Engineer: A phenylalanine on a target helix is the landmark of this site. The target is a GTP cyclohydrolase I family protein from Piscirickettsia salmonis, and the design is a 94-residue minibinder.

Target sequence: MNSAIVAHKNILPYHNHEINHSHILQALNVNQSFKLNISLENLTLISLSAKDNIEYTANIFIEYVPNNLLLEIFSLKNYIEAFKSSSTYLEQVIDIIYKDIQQTIKPNTLKVTLKRNCKADFPVTLTINSSDQ

Starting binder: SLSAEERRAIVKEIVDSEIEKDPDLKAIFEKVVKEWNASPEQQEAIKVMLRGSAAAGGITEDALDYLGLSEEEREKLKKSMKRIHKLIMKEYNQ

Predicted complex (target, then binder):
């Protein structure tokens, strides 16, 4: 019990409540129920690693079935690019993006995939899917 | 602290007001609406794009290309987005 508590005190901070770009996201009213796929490719972003900040190329894929709101594409690009000024772990970036989209458009289903290619580290793909929640 | 919805409401209020008040922004908006023969729905979509740009403190080249703006209009719009961003940030702190 006490050893488990001691083991946790050396874990790097995982939350970053200073990262709030959600107001950049904008929505359009629409009466549509078909699944949509958005692909944003070759974005240059920065993430934390165990060592220091790492620049990477990201592909972000958003698949959702709308309720009554669509993501506005230009504001979405602005929103994602705002993470260039916010350095945190990749796992937190995808968590923030998923939650911000969910709150902004309240879609019937949502799947966010973040694919990273990084010269200084290995490539990784992270996915959060509403069906797994 | 302000929720995401409260922040977006501030963004909408300020940006929609500035489209009517800022001579450069008004002229650009009216030109785009006229050139597109924009429906009320299309006019709202342009405003939504401008809200996202002002909230971000800048406008992407993709958005500038989409609006079909001249070099002079692009510079004016970039200036307006930066100025309005400061108004938004000031309002968040009240």
């Amino acid at each position: 019990m006490n050893s488990a508590i001691v083991a946790h005190k050396n874990i790097l901070p995982y939350h970053n409540h200073e990262i709030n770009h959600s107001h950049i996201l904008q929505a359009l009213n629409v009466n549509q129920s078909f699944k949509l796929n958005i692909s944003l490719e070759n974005l240059t972003l920065i993430s934390l690693s165990a060592k220091d900040n790492i620049e990477y190329t990201a592909n972000i894929f958003i698949e959702y079935v709308p309720n009554n709101l669509l993501l506005e594409i230009f504001s979405l690009k602005n929103y994602i690019e705002a993470f260039k000024s916010s350095s945190t772990y990749l796992e937190q970036v995808i968590d923030i993006i998923y939650k911000d989209i969910q709150q902004t458009i309240k879609p019937n289903t949502l799947k966010v995939t973040l694919k990273r290619n990084c010269k200084a580290d290995f490539p990784v793909t992270l996915t959060i899917n509403s069906s797994d929640q | 602290s302000l929720s995401a919805e409260e922040r977006r409401a501030i963004v909408k209020e300020i940006v929609d007001s500035e489209i009517e008040k800022d001579p450069d922004l008004k002229a650009i908006f009216e030109k785009v609406v006229k050139e597109w023969n924009a429906s009320p729905e299309q006019q709202e979509a342009i405003k939504v794009m401008l809200r996202g740009s002002a909230a971000a403190g800048g406008i992407t080249e993709d958005a500038l290309d989409y609006l079909g703006l001249s070099e002079e209009e692009r510079e004016k719009l970039k200036k307006s987005m930066k100025r309005i961003h400061k108004l938004i940030m000031k309002e968040y702190n009240q």

Analyst: Every structure and binding effect here is computed, and would take experiments to confirm. Each round mutates the incumbent, the best binder so far.

Engineer: Round 1 pairs p.Ala4Val in helix 1 with p.Ala55Asn in helix 3. Ala4 grazes target Ser22, and Ala55 rests against target His23 and Ile24. Which way does predicted binding move?

Analyst: Sharply downward, with no reliable pose. Asparagine may be too large for alanine's niche, though either mutation could be responsible.

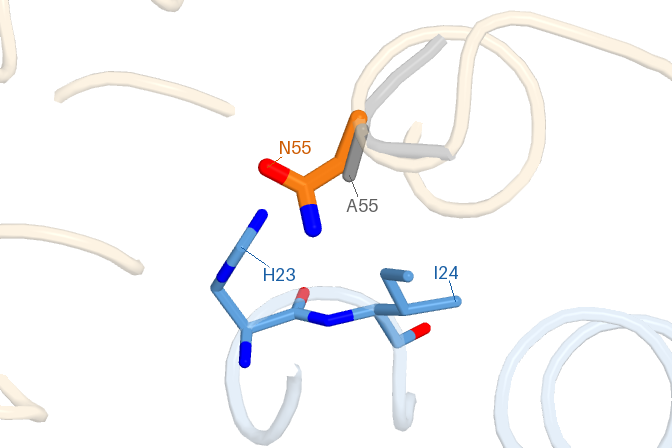
Binder p.Ala55Asn is overlaid on the earlier pose, with the old side chain gray, the new orange, and target His23 and Ile24 blue. Here and below, any dashes link polar atoms that lie close in one sampled model; the discussion ignores those that don't recur across predictions.

Engineer: In helix 3, Met49 lies against target Phe74 and Arg51 brushes target Gln26. Are p.Met49Phe and p.Arg51Glu predicted to be deleterious?

Analyst: Yes, severely, and the binder's placement becomes uncertain. A rigid ring may not fit where flexible methionine does, or the charge reversal may hurt.

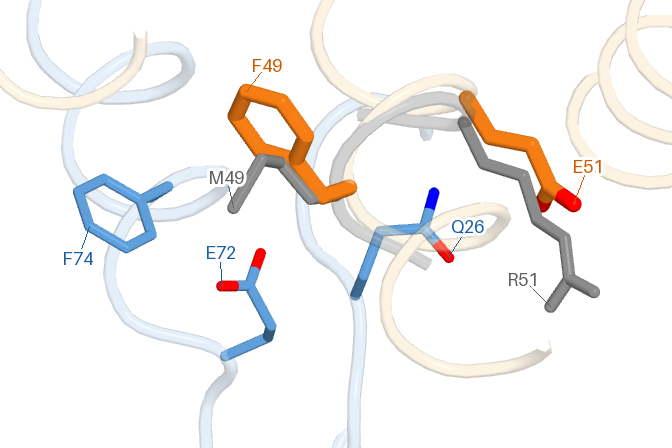
Binder p.Met49Phe and p.Arg51Glu appear with target Gln26, Glu72 and Phe74.

Engineer: Also in helix 3, Gly52 skims target Ile24, Gln26, Ser75 and Asn78, and binder Ser53 just reaches that asparagine. Do p.Gly52Ala and p.Ser53Ala tighten or loosen the modelled complex?

Analyst: They loosen it greatly, leaving no trustworthy arrangement. Glycine may permit an approach so close that even a methyl group obstructs it.

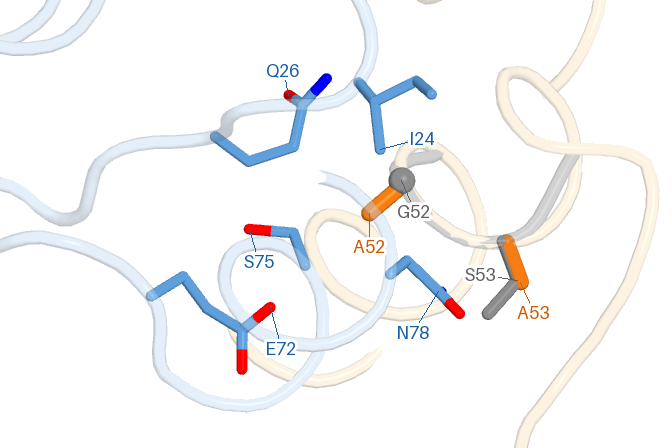
Binder p.Gly52Ala and p.Ser53Ala are overlaid beside target Ile24, Gln26, Glu72, Ser75 and Asn78.

Engineer: Round 4 combines p.Ala4Gln, near target Ser22, with p.Ala56Ile, whose helix 3 alanine nestles against target Ile24 and Asn78. Where does computed binding go?

Analyst: Far downward, without a dependable pose. Branched isoleucine plausibly pushes the helix off the target, although its effect isn't isolated.

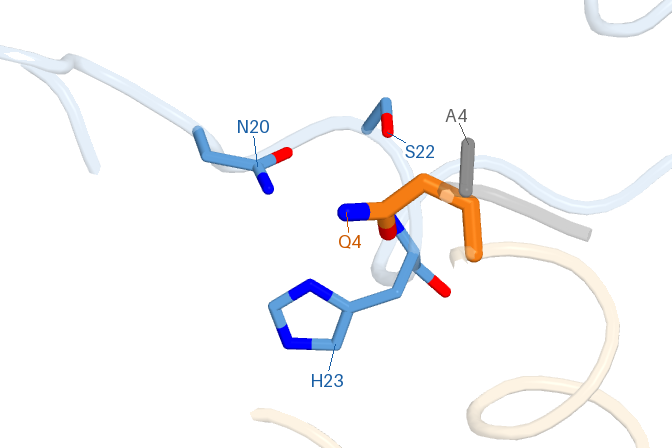
Binder p.Ala4Gln appears with target Asn20, Ser22 and His23.

Engineer: Arg7 in helix 1 leans on target His23, and Tyr66 in helix 4 on target Phe74. Are p.Arg7Ser and p.Tyr66Phe expected to harm binding?

Analyst: Yes, badly, and no clear docking emerges. Phenylalanine preserves the ring, so shortening the arginine seems the likelier cause.

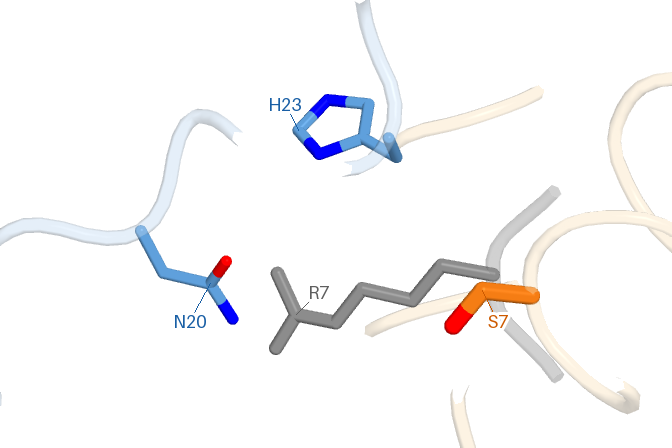
Binder p.Arg7Ser is overlaid beside target Asn20 and His23.

Engineer: Round 6 tries p.Arg7Met and p.Ala55Gln. Both original residues meet target His23, and the alanine also meets target Ile24. Is the modelled complex tighter or looser?

Analyst: Much looser, with its geometry unresolved. Crowding at binder position 55 would echo round 1, but losing arginine's charge may also count.

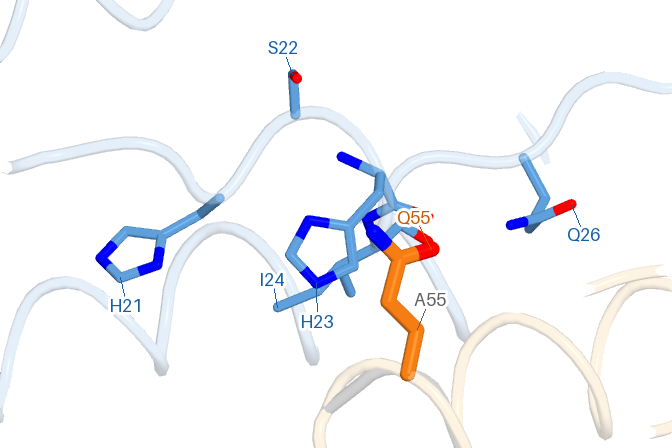
Binder p.Ala55Gln is overlaid beside target His21, Ser22, His23, Ile24 and Gln26.

Engineer: In helix 5, Lys78 has no lasting target contact, while Tyr92 sits against target His23. In what direction, if any, do p.Lys78Arg and p.Tyr92Phe move predicted binding?

Analyst: Upward, and both enter the new incumbent. Binder Phe92 keeps the histidine contact, Arg78 finds no steady partner, and Arg7 now only grazes the target. The ring apparently suffices without its hydroxyl, but the contacts don't explain the gain.

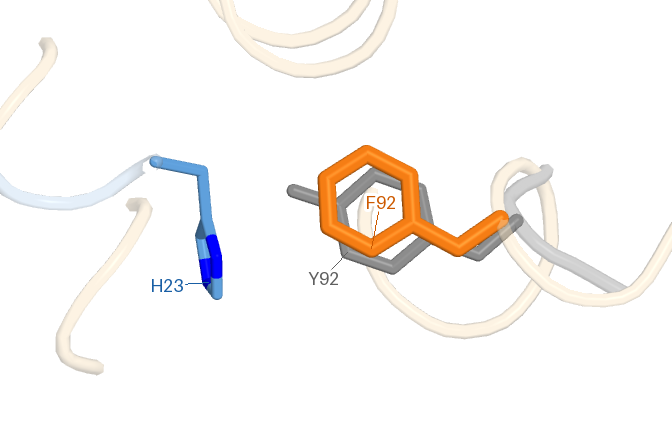
Binder p.Tyr92Phe appears with target His23.

Engineer: Round 8 brings p.Arg7Phe and p.Asp62Glu. Arg7 brushes target Asn20 and His23. Asp62, in helix 4, touches target Phe74 and forms a salt bridge with target Lys77. Is the pair deleterious in the model?

Analyst: Yes, strongly, with no credible pose. Glutamate keeps the charge but may overshoot the bridge, or the new ring may fit poorly.

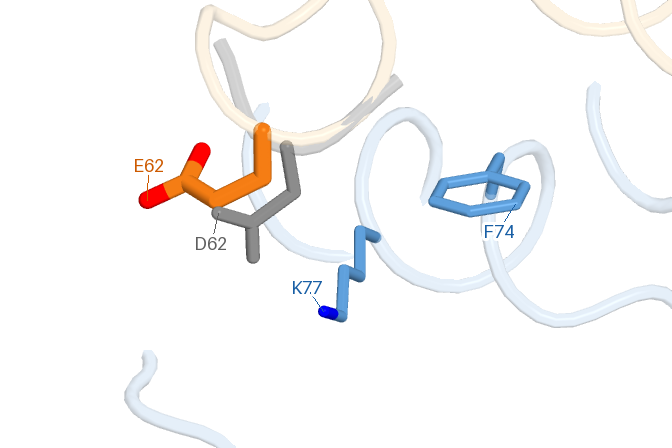
Binder p.Asp62Glu is overlaid beside target Phe74 and Lys77.

Engineer: Next to the lightly engaged Arg7, binder Arg8 lies against target His23 and Thr104, hydrogen-bonding to that threonine and the target's Ser22 backbone. Do p.Arg7Pro and p.Arg8Trp tighten or loosen the computed complex?

Analyst: They loosen it drastically, and the binder cannot be placed reliably. Proline probably disturbs helix 1, and tryptophan is unlikely to reproduce arginine's hydrogen bonds.

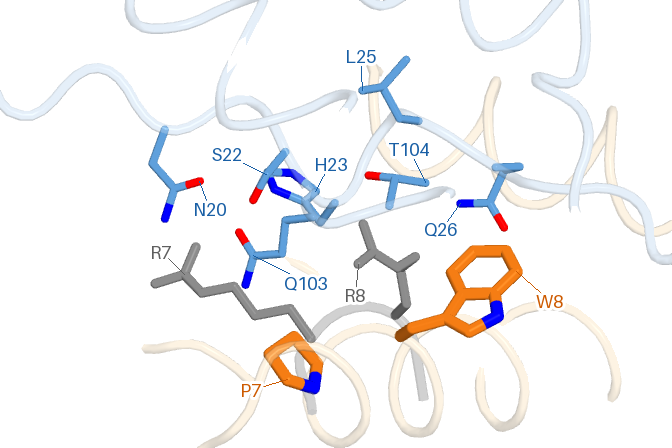
Binder p.Arg7Pro and p.Arg8Trp are overlaid beside target Asn20, Ser22, His23, Gln103 and Thr104.

Engineer: In helix 3, Val48 contacts target Gln26, Leu28 and Glu72, while binder Met49 meets target Phe74. Which way do p.Val48Phe and p.Met49Ser shift expected binding?

Analyst: Steeply downward. Phe48 keeps target Gln26 and Leu28 but loses Glu72. Binder Ser49 still reaches target Phe74, but binder Asp62 no longer does, while binder Arg7 returns to target His23. Thinner coverage of the target's phenylalanine may contribute.

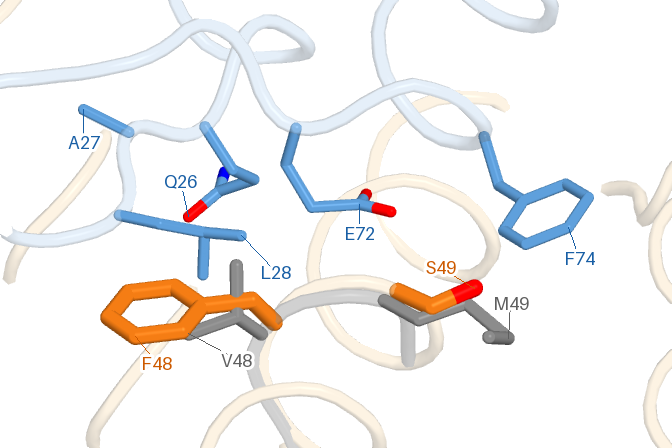
Binder p.Val48Phe and p.Met49Ser appear with target Gln26, Ala27, Leu28, Glu72 and Phe74.

Engineer: Round 11 joins p.Arg7Phe, at the fringe of target Asn20 and His23, to p.Ala56Ser, against target Ile24 and Asn78. Is that predicted to be deleterious?

Analyst: Yes, heavily, with no convincing pose. A hydroxyl may be unwelcome beside the target's isoleucine, but p.Arg7Phe, shared with round 8, could explain both losses.

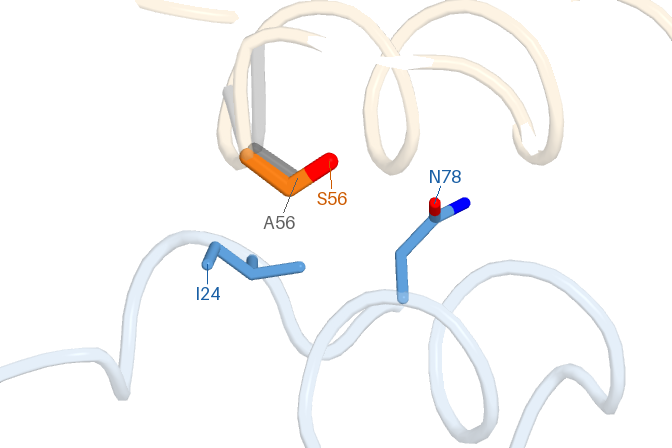
Binder p.Ala56Ser is overlaid beside target Ile24 and Asn78.

Engineer: Ala45 in helix 3 skims target Leu28, and binder Tyr66 rests on target Phe74. Do p.Ala45Val and p.Tyr66Lys tighten or loosen things?

Analyst: Neither; modelled binding is about unchanged, so the incumbent stays. Both positions keep their contacts, and binder Glu5 gains a salt bridge to target Lys106. Lysine's hydrocarbon stem may substitute for the tyrosine ring.

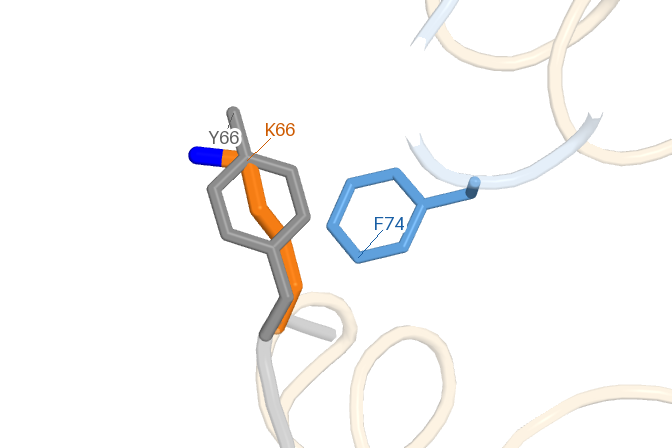
Binder p.Tyr66Lys appears with target Phe74.

Engineer: Round 13 has p.Ser53Asn, where serine grazes target Asn78, and p.Tyr66Gln, where tyrosine meets target Phe74. Where does predicted binding head?

Analyst: Far downward, with the docking uncertain. Glutamine may offer the ring less nonpolar surface than tyrosine or lysine, though the new asparagine could share the blame.

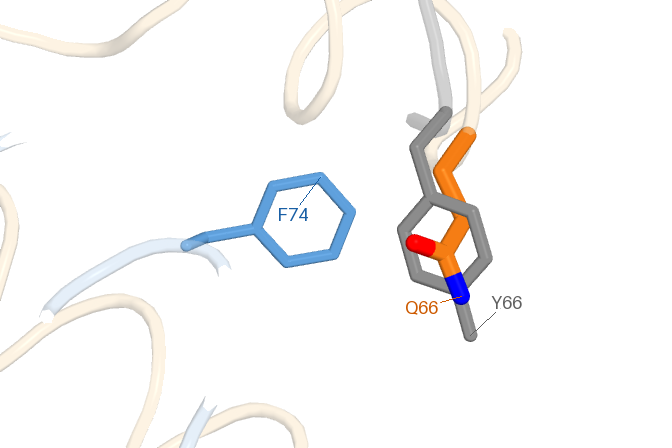
Binder p.Tyr66Gln appears with target Phe74.

Engineer: Binder Arg8 hydrogen-bonds to target Ser22 and Thr104, while Thr60, in a binder loop, brushes target Phe74, Lys77 and Asn78. Do p.Arg8Leu and p.Thr60Glu harm computed binding?

Analyst: Yes, greatly, and no pose is dependable. Leucine's side chain cannot make those bonds, a likely cost, and glutamate may crowd the loop.

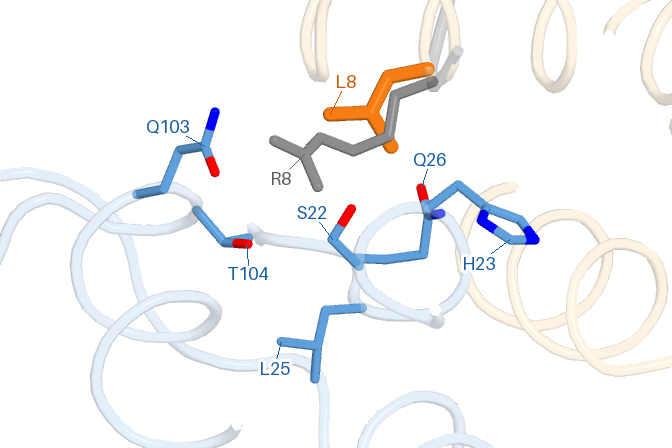
Binder p.Arg8Leu is overlaid beside target Ser22, His23, Gln103 and Thr104.

Engineer: Round 15 takes p.Val48Ser, at the contact with target Gln26, Leu28 and Glu72, and p.Ser53Gln, near target Asn78. Is the modelled complex tighter or looser?

Analyst: Neither, and the incumbent remains. Ser48 hydrogen-bonds to the target's Ala27 backbone, and Gln53 to target Asn78. Binder Val11, Met49 and Arg51 pick up target His23, Glu72 and Gln26, respectively. These gains may offset the lost valine packing.

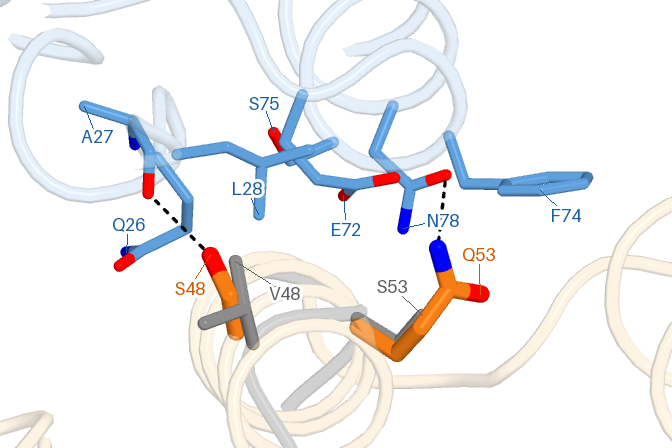
Binder p.Val48Ser and p.Ser53Gln appear with target Gln26, Ala27, Leu28, Glu72 and Asn78.

Engineer: Binder Arg51 just reaches target Gln26, and Ile59, in a binder loop, has no persistent target contact. Which way do p.Arg51Lys and p.Ile59Ser move expected binding?

Analyst: Sharply downward, with no reliable placement. Such faint contacts don't explain it; perhaps the isoleucine supports the binder's own fold.

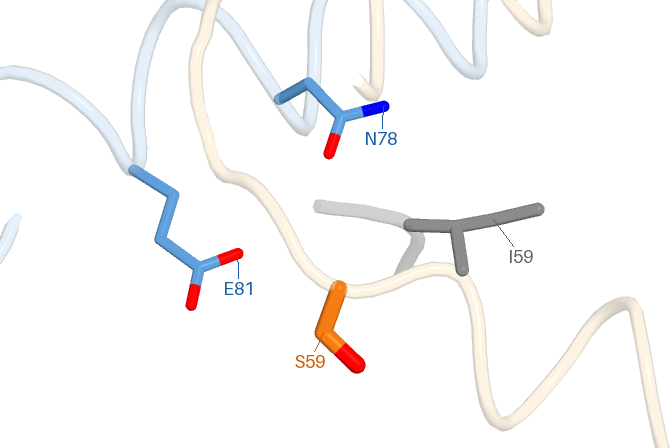
Binder p.Ile59Ser is overlaid beside target Asn78 and Glu81.

Engineer: Round 17 pairs p.Arg8Thr, at the bonds to target Ser22 and Thr104, with p.Ala55Val, against target His23 and Ile24. Are they deleterious in the prediction?

Analyst: Yes, severely. Binder Val55 retains both neighbours, but Thr8 holds nothing steadily. That points toward the missing arginine, without clearing valine.

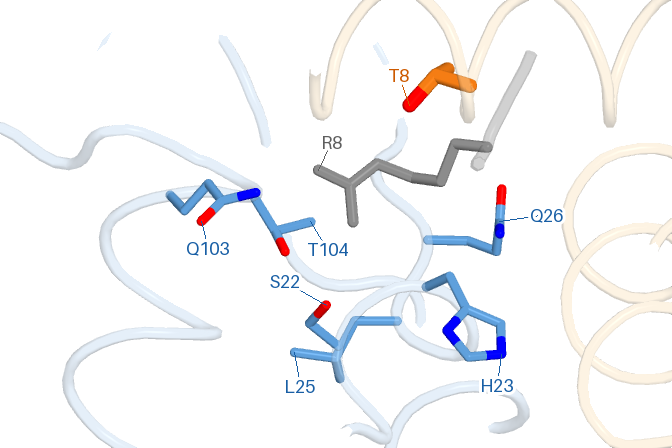
Binder p.Arg8Thr appears with target Ser22, His23, Gln103 and Thr104.

Engineer: Neither Ser70, in a binder loop, nor Arg83, in helix 5, consistently touches the target. Do p.Ser70Asn and p.Arg83Tyr tighten or loosen the modelled complex?

Analyst: They tighten it, and both are kept. Neither new residue engages the target steadily, though binder Val11 now meets target His23. The effect is presumably indirect and can't be assigned to either mutation.

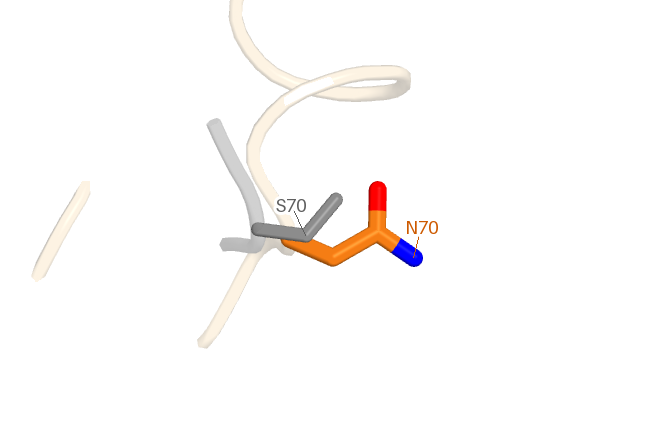
Binder p.Ser70Asn appears with no target residue near enough to draw.

Engineer: Which design is best overall?

Analyst: The one carrying p.Ser70Asn, p.Lys78Arg, p.Arg83Tyr and p.Tyr92Phe, which is predicted to bind far better than the start.

Final binder: SLSAEERRAIVKEIVDSEIEKDPDLKAIFEKVVKEWNASPEQQEAIKVMLRGSAAAGGITEDALDYLGLNEEEREKLRKSMKYIHKLIMKEFNQ

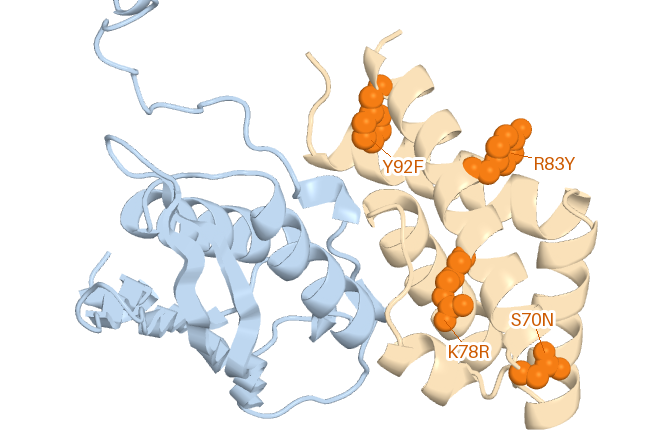
The final complex shows the target pale blue, the binder pale orange, and side chains changed from the start as orange spheres.

Engineer: What does this target want from a binder?

Analyst: The predictions favor covering two target rings. His23 takes binder Arg8, Val11, Ala55 and Phe92, with the arginine also hydrogen-bonding to target Gln103, Thr104 and the Ser22 backbone. Target Phe74 takes binder Met49, Ala63, Tyr66 and Asp62, whose charge pairs with target Lys77. Between them, binder Gly52, Ala55 and Ala56 seem best kept small, while Ser53 hydrogen-bonds to target Asn78.

Binder positions 48, 53 and 66 accept serine, glutamine and lysine, respectively, in particular pairings. The predictions discourage replacing binder Arg7, Arg8 or Met49, adding bulk where helix 3 lies closest to the target, and assuming that faint contacts make a residue expendable. Since every mutation comes paired, each single-position preference remains an inference.